# Nanobody variants against a HicA family toxin

The surface in question, on a type II toxin-antitoxin HicA family toxin from Bacteroidota, spans a short strand, neighbouring helices and the C-terminal tail. It mixes hydrophobic side chains with acidic ones.

Target sequence: MPIKYSQAILDKMIKLLNEAGYELRFEKGNFNSGFCILEHKKVVVVNRFLDLEGRINTLSDIIPLLKIDPNMLSVESKKLYELALKEV

Starting nanobody (VHH): DVQLVESGGGLVQAGGSLRLSCAASGFTLSKHLMYWGRQAPGKGREWVSGILRHDGSGAYASSVKGRFTISRDNAKNTLYLQMNNLKPEDTALYYCARRDAVSGLKASDYWGQGTQVTVSS

Here is the predicted structure of the unmutated complex.
């Protein structure tokens, strides 16, 4: 299904990650969308050359895979997290 | 019916390699959130590696990054986990899983039966 792609949605996803204790980094590397989780540092690394659509698609796949305590999230971020879980 | 069937486990010496397979039926694997988990004796389930739906990129727990590679073959509807440089700490029952959406803040996972990996020193 097509997802609505906007900078506002991307910003909300980044806010969700920050609330959950994750640092998002954009780095160059030989990977497509690619990411890694440095569990002891809670860092998500995404290819910095992705466009807006690529970044949103990547985070939409990453967020449901992370260990996230919903009690750490604001109301707006909880709604976004619930939506990300439903997109499976 | 949705089925996940893992295979490829076994006994291997430390430093060795195994390739796990997860044959999926009843759904299109590339359209769902898929991952590998494992459970060592006396411990809870641990997330190991996930695959991004849109491009097949892998995500890894720090304990396995650089040693394990997740992949899929969409034509065979099969998920793989290539495990290299295995350590005794990798000994566990390995499961592939599909994470299904549910209402609220709960995700529901559908697990296969698992395949045992035992790494001897």
């Amino acid at each position: 299904m097509p997802i609505k792609y906007s900078q506002a949605i991307l910003d909300k996803m980044i806010k969700l990650l920050n609330e959950a204790g994750y640092e998002l980094r954009f780095e160059k590397g030989n990977f497509n969308s690619g990411f890694c989780i440095l569990e002891h540092k809670k860092v998500v690394v995404v290819n910095r050359f992705l466009d807006l659509e690529g970044r949103i698609n990547t985070l939409s796949d990453i967020i449901p895979l992370l260990k996230i305590d919903p009690n750490m999230l604001s109301v707006e971020s909880k709604k976004l997290y619930e939506l990300a879980l439903k997109e499976v | 019916d949705v089925q996940l069937v893992e295979s490829g486990g076994g006994l291997v010496q430390a430093g060795g390699s195994l390739r796990l397979s997860c044959a999926a039926s009843g759904f299109t694997l590339s359209k769902h959130l898929m991952y590998w988990g494992r459970q060592a004796p006396g411990k809870g389930r641990e997330w190991v590696s996930g695959i991004l739906r849109h491009d097949g990129s892998g995500a890894y727990a720090s304990s396995v990054k650089g040693r394990f590679t997740i992949s899929r073959d969409n034509a065979k509807n099969t998920l793989y986990l290539q495990m290299n440089n295995l350590k005794p700490e990798d000994t566990a029952l390995y499961y592939c899983a599909r994470r299904d959406a549910v209402s609220g803040l709960k995700a529901s996972d559908y697990w296969g039966q698992g395949t045992q990996v035992t790494v001897s020193s």

All structures are computed, and each mutation's effect is inferred from the predicted interface rather than measured. Numbering is sequential along each chain, with no antibody scheme applied. Each variant is made from the parent, the best design up to that point.

## G58L/A101Y

What happens when two small binder residues grow, with G58L in CDR2 and A101Y in CDR3? Predicted binding is reduced. Neither the start nor the variant can be placed reliably on the target, so contacts offer no explanation.

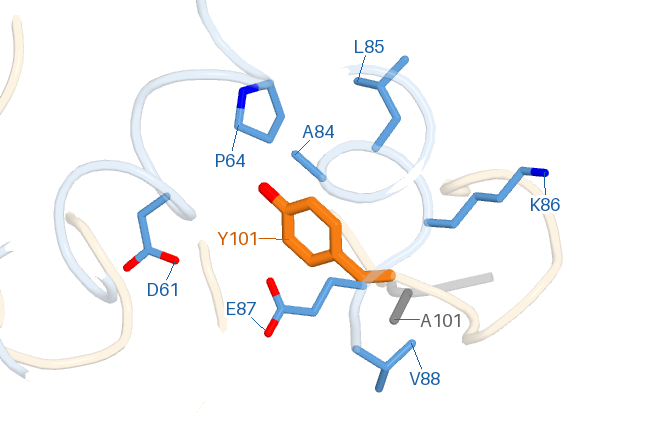
A101Y near target D61, P64 and L85, with the old binder laid onto the new pose, the old side chain gray, the new one orange and target residues blue. The close-ups each come from a single predicted structure, whose polar contacts are dashed; the description keeps to bonds found in a majority of the models.

## A107L

How does a longer aliphatic side chain in CDR3, A107L, fare? It is a predicted gain, and this variant becomes the parent. The binder now has a credible pose, with L107 resting against target L85. Leucine reaches farther than alanine and plausibly shields this hydrophobic helix residue from water.

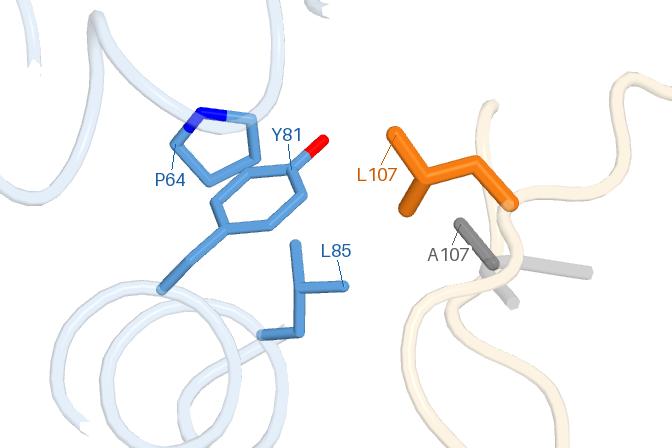
A107L beside target P64, Y81 and L85.

## R53G/A59D

What if CDR2 loses a positive charge and gains a negative one, through R53G/A59D? The modelled interaction gets much weaker, and the pose becomes uncertain. In the parent, binder R53 forms a salt bridge with target D61 and hydrogen-bonds to the backbone of target E87, while binder A59 lies against target F35. Either losing the bridge or putting a charge beside an aromatic ring could be costly.

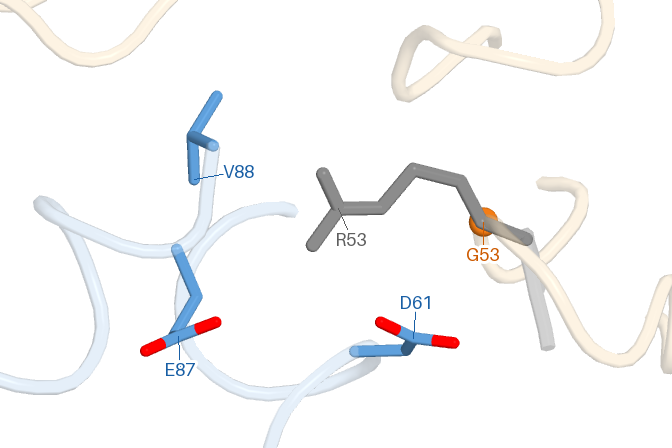
R53G laid onto the parent's pose, near target D61, E87 and V88.

## R99V

Can valine stand in for a CDR3 arginine, as in R99V? The mutation is predicted to be damaging and leaves no dependable pose. Binder R99 donates hydrogen bonds to the backbone of target P64 and L65. Valine's short, nonpolar side chain cannot do so, which probably explains the loss.

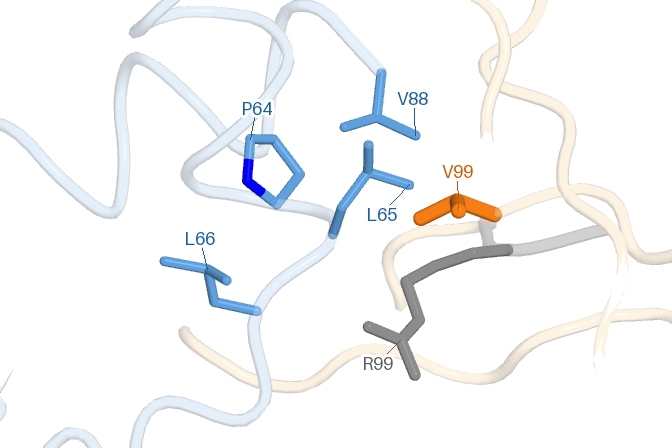
R99V with target P64, L65, L66 and V88.

## L33I/Y35H

What comes of reshaping CDR1 with L33I/Y35H? Predicted binding is greatly improved, and both mutations are carried forward. Binder L33 lay against target P64, L65 and V88, whereas I33 meets P64 and L85. Binder residue 35 only grazes target L65 either way, and binder S57 loses its contact with target S33. Isoleucine may fit the helical surface better, but neither mutation is tested alone, and the contacts hardly explain so large a gain.

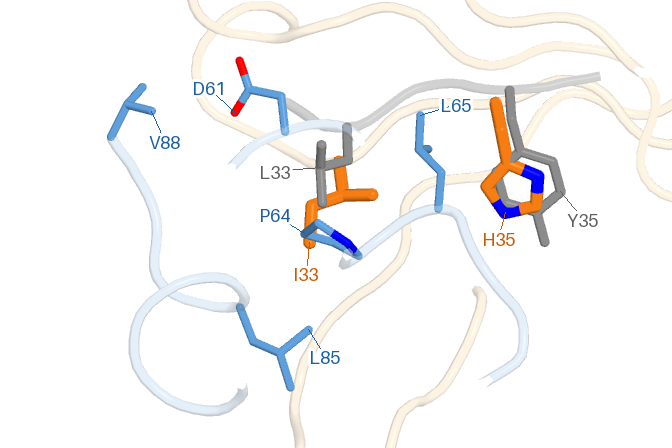
L33I/Y35H facing target P64, L65, L85 and V88.

## L52I

What does the same exchange do in CDR2, as L52I? It brings a large predicted loss. Binder L52 nestles among target F35, T58, D61 and I62, but isoleucine keeps only F35 and D61. The two isomers are similarly hydrophobic, so the position of the branch appears to matter here.

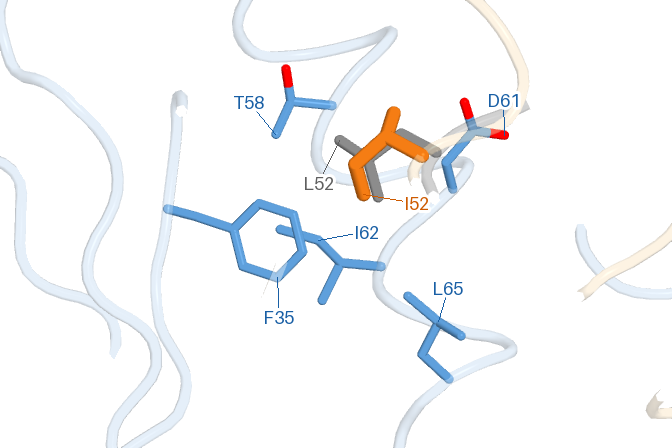
L52I among target F35, T58, D61 and I62.

## G104E/L105P

How does CDR3 respond to G104E/L105P? Predicted binding falls sharply, and the binder's placement is no longer clear. Binder G104 had no consistent partner, but L105 covered target P70, K78, Y81 and E82. Proline may sacrifice that packing, and both mutations restrict the shapes the loop can take.

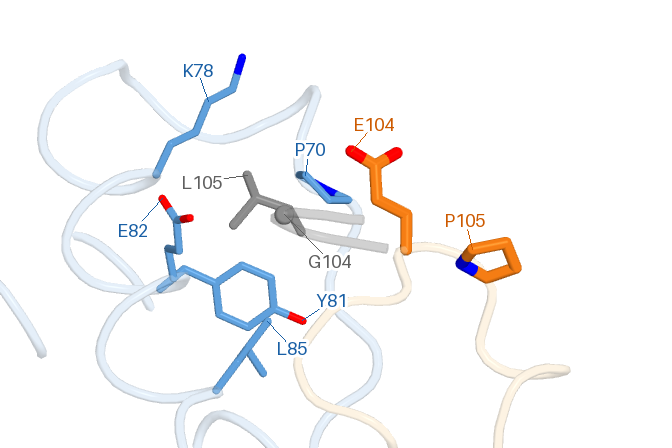
G104E/L105P laid onto the parent's pose, near target P70, K78, Y81 and E82.

## R53S/G104S

Does serine suit both CDR2 and CDR3, in R53S/G104S? The pair is predicted to be very damaging, with no trustworthy pose. In this parent, binder R53 pairs with target D61, leans on V88 and hydrogen-bonds to the backbone of A84 and K86. Serine lacks the charge and reach for that role, though losing glycine's flexibility at binder position 104 could also contribute.

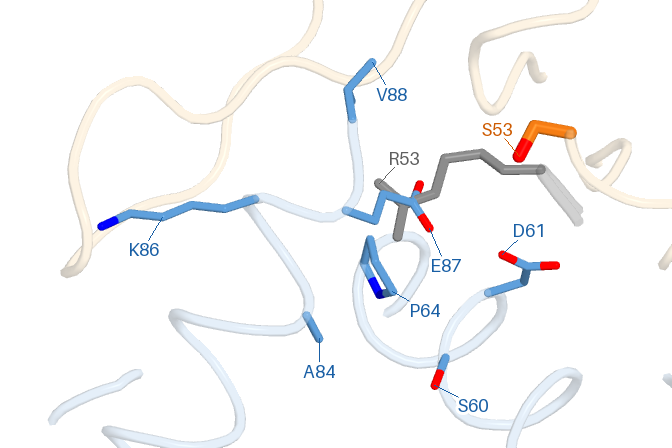
R53S with target D61, A84, K86 and V88.

## K31Y

What about an aromatic ring in CDR1, through K31Y? The modelled interaction becomes far weaker. Binder K31 rested on V88, the target's last residue, and the variant has no settled pose. A slim, flexible chain may fit there better than a ring, but that contact alone does not explain the size of the loss.

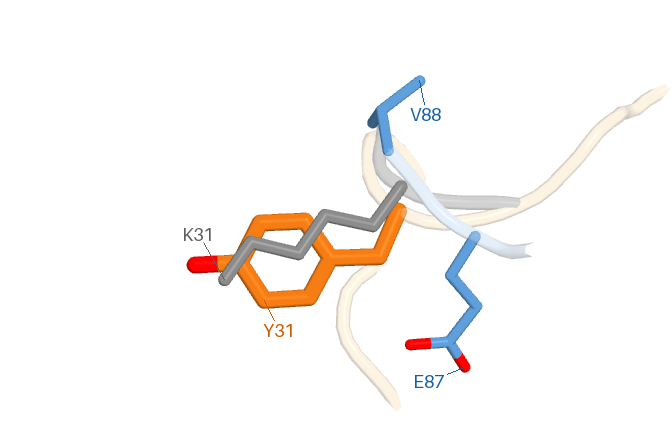
K31Y laid onto the parent's pose, beside target E87 and V88.

## L105G

What happens when L105G removes a CDR3 side chain altogether? The result is a predicted loss. Where leucine sat snugly on target P70, K78, Y81 and E82, glycine only skims P70, Y81, E82 and L85. This helical patch seems to favor nonpolar bulk, which can lie against its rings and the carbon stems of its charged residues.

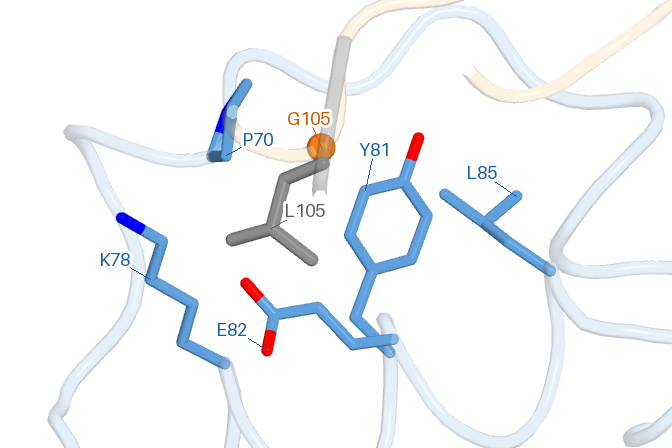
L105G over target P70, K78, Y81, E82 and L85.

## R53L/G58Y

How does a more hydrophobic CDR2, with R53L/G58Y, compare? Predicted binding is greatly reduced, and no reliable pose emerges. Leucine cannot reproduce the salt bridge from binder R53 to target D61. Binder G58 shared a main-chain hydrogen bond with target F35, a close approach that tyrosine might obstruct.

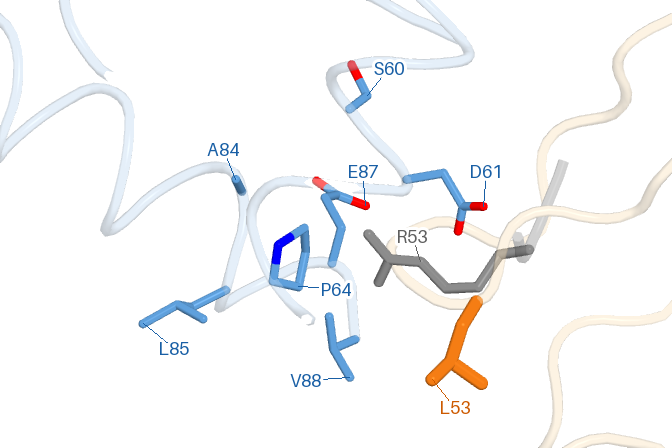
R53L near target D61, A84, E87 and V88.

## R53L/L105W

And if R53L comes with L105W in CDR3? This too is a large predicted loss, although a pose remains. Binder L53 merely brushes target D61 and V88, without arginine's salt bridge or hydrogen bonds, while binder H54 gains packing against D61. Binder W105 retains target P70, Y81 and E82 but loses K78. The missing polar bonds are a plausible cause, though tryptophan may add to the cost.

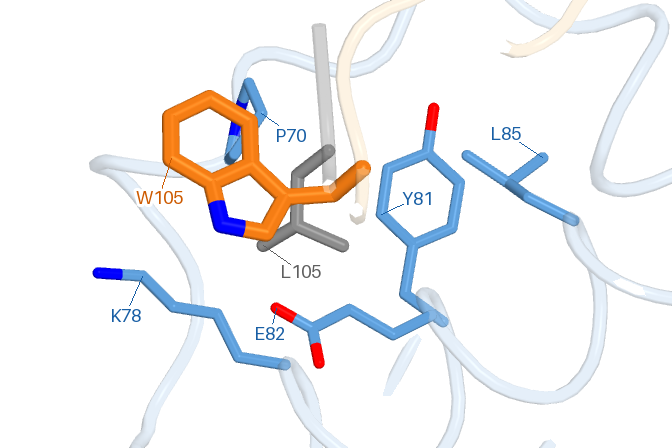
L105W against target P70, K78, Y81 and E82.

## H32T/L52I

What does pairing H32T in CDR1 with L52I do? The modelled interaction gets weaker. Binder H32 lay against target E87, whereas threonine finds no lasting partner. Binder I52 keeps target F35, D61 and I62 but again misses T58. Retaining I62 may be why the loss is milder than with L52I alone.

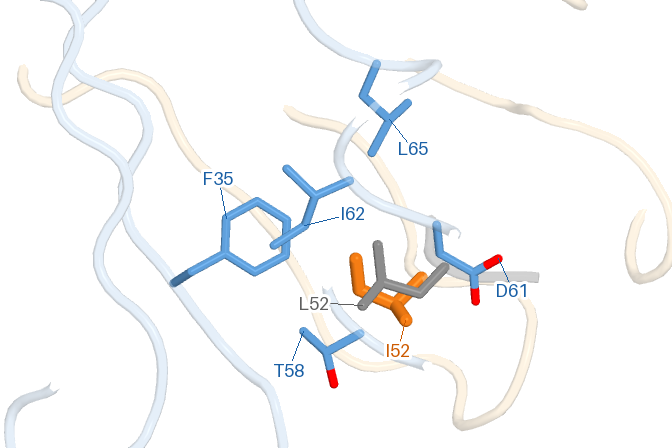
L52I in this variant, with target F35, T58, D61 and I62.

## A101P/L105G

What if CDR3 is stiffened at one point and loosened at another, by A101P/L105G? Predicted binding is reduced. Binder residue 101 contacts target L85 as either alanine or proline, while G105 again makes only glancing contact with the patch leucine covered. The result resembles L105G alone, suggesting that proline does little to compensate.

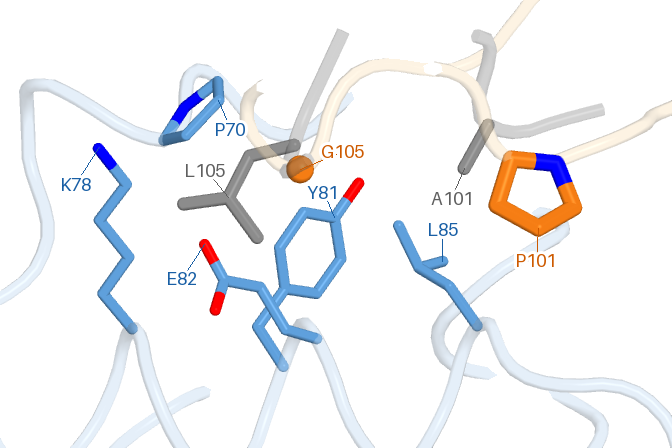
A101P/L105G near target P70, Y81, E82 and L85.

## S57K/L105V

How do S57K in CDR2 and L105V in CDR3 fare together? They are predicted to be tolerated, with about no change, and the parent stays. Binder S57 only grazed target F35, and lysine has no stable contact. Binder V105 keeps leucine's partners and adds target L85, so a smaller aliphatic residue appears sufficient. Elsewhere, binder R53 gains a hydrogen bond to the backbone of target S60, and binder H54 shifts from target T58 to D61.

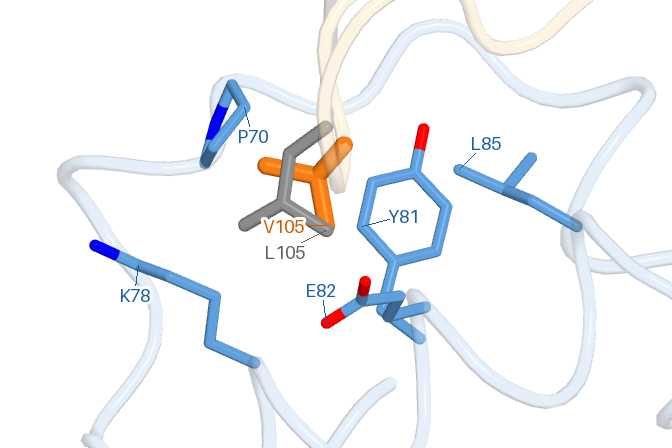
L105V with target P70, K78, Y81, E82 and L85.

## H35Y/A59L

What follows when H35Y restores the CDR1 tyrosine and A59L enlarges a CDR2 side chain? The modelled interaction gets stronger, making this variant the new parent. Binder residue 35 still scarcely reaches target L65. Binder A59 only skimmed target F35, I37 and L65, but leucine settles against these as well as C36 and I62. Binder Y60 also gains packing with target S33 and G34 and a hydrogen bond to the S33 backbone. Filling the hydrophobic space between strand and helix is a plausible explanation, although the two mutations are not separated.

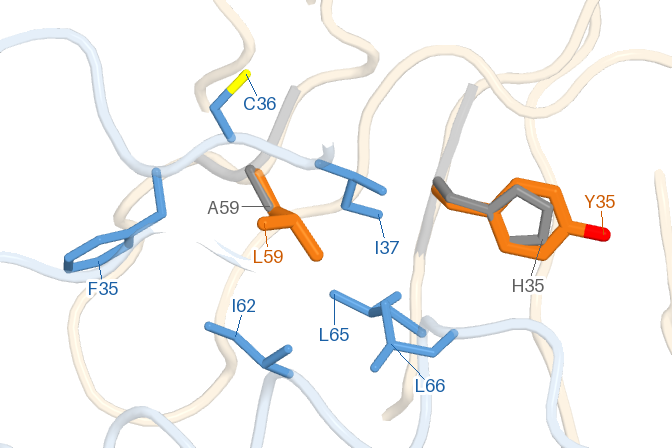
H35Y/A59L with target F35, C36, I37, I62 and L65.

## I51V/R53L

How does this parent take I51V/R53L in CDR2? The pair is predicted to be strongly damaging. Binder residue 51 has only marginal contact with target L65 before and after. Binder L53 keeps the main-chain hydrogen bond to target D61 and the packing against V88, but loses the salt bridge and the bonds to A84 and K86. Other contacts shift too, including the loss of binder K31 against target V88 and binder A61 against target E39. The pattern suggests that packing cannot replace arginine's charged tip.

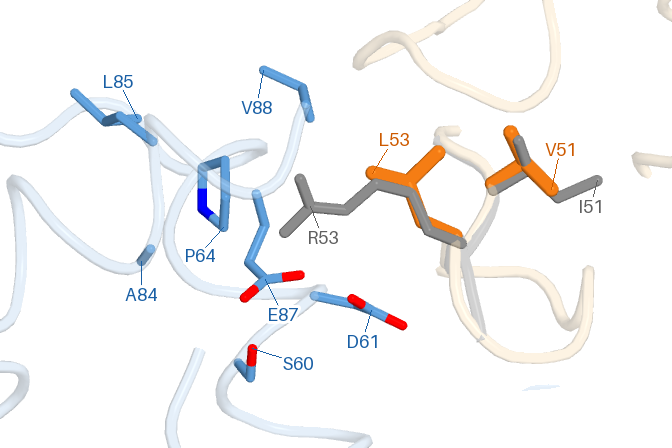
I51V/R53L near target D61, P64, A84 and V88.

## What the target wants from a binder

The best design overall is the H35Y/A59L variant, which differs from the start by L33I/A59L/A107L. Its predicted binding is greatly improved, and its interface is modelled with confidence.

Final sequence: DVQLVESGGGLVQAGGSLRLSCAASGFTLSKHIMYWGRQAPGKGREWVSGILRHDGSGLYASSVKGRFTISRDNAKNTLYLQMNNLKPEDTALYYCARRDAVSGLKLSDYWGQGTQVTVSS

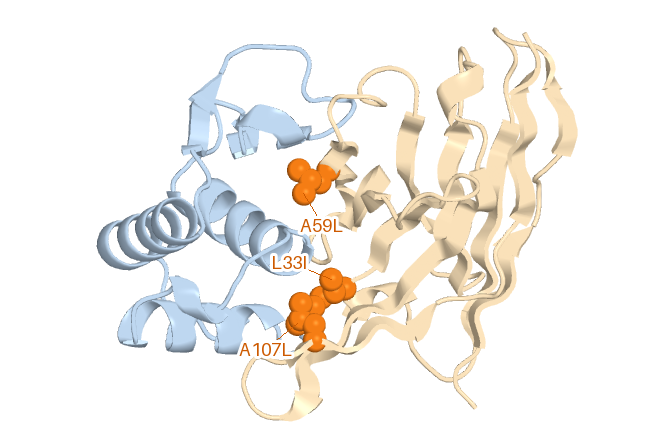
The whole final complex, with the target pale blue, the binder pale orange and side chains that differ from the start as orange spheres.

The predictions favor well-fitted aliphatic side chains across the target's hydrophobic surface. Binder L52 and L59 cover the region around target F35 and I62, binder I33 meets target P64, L65 and L85, and binder L107 also rests on L85. At binder position 105, leucine or valine suits the patch around target Y81.

They also favor specific polar partners. Binder R53 pairs with target D61 and reaches the backbone near the tail, while binder R99 bonds to the backbone of target P64. Along the target's strand, binder G58 and the framework residues Y60 and S62 form main-chain hydrogen bonds with F35 and I37.

The predictions disfavor isoleucine at binder position 52, tyrosine at 31, valine at 99 and glycine at 105. Every variant that replaces R53 also shows a large predicted loss, although each carries a second mutation, so arginine remains the best-supported choice there.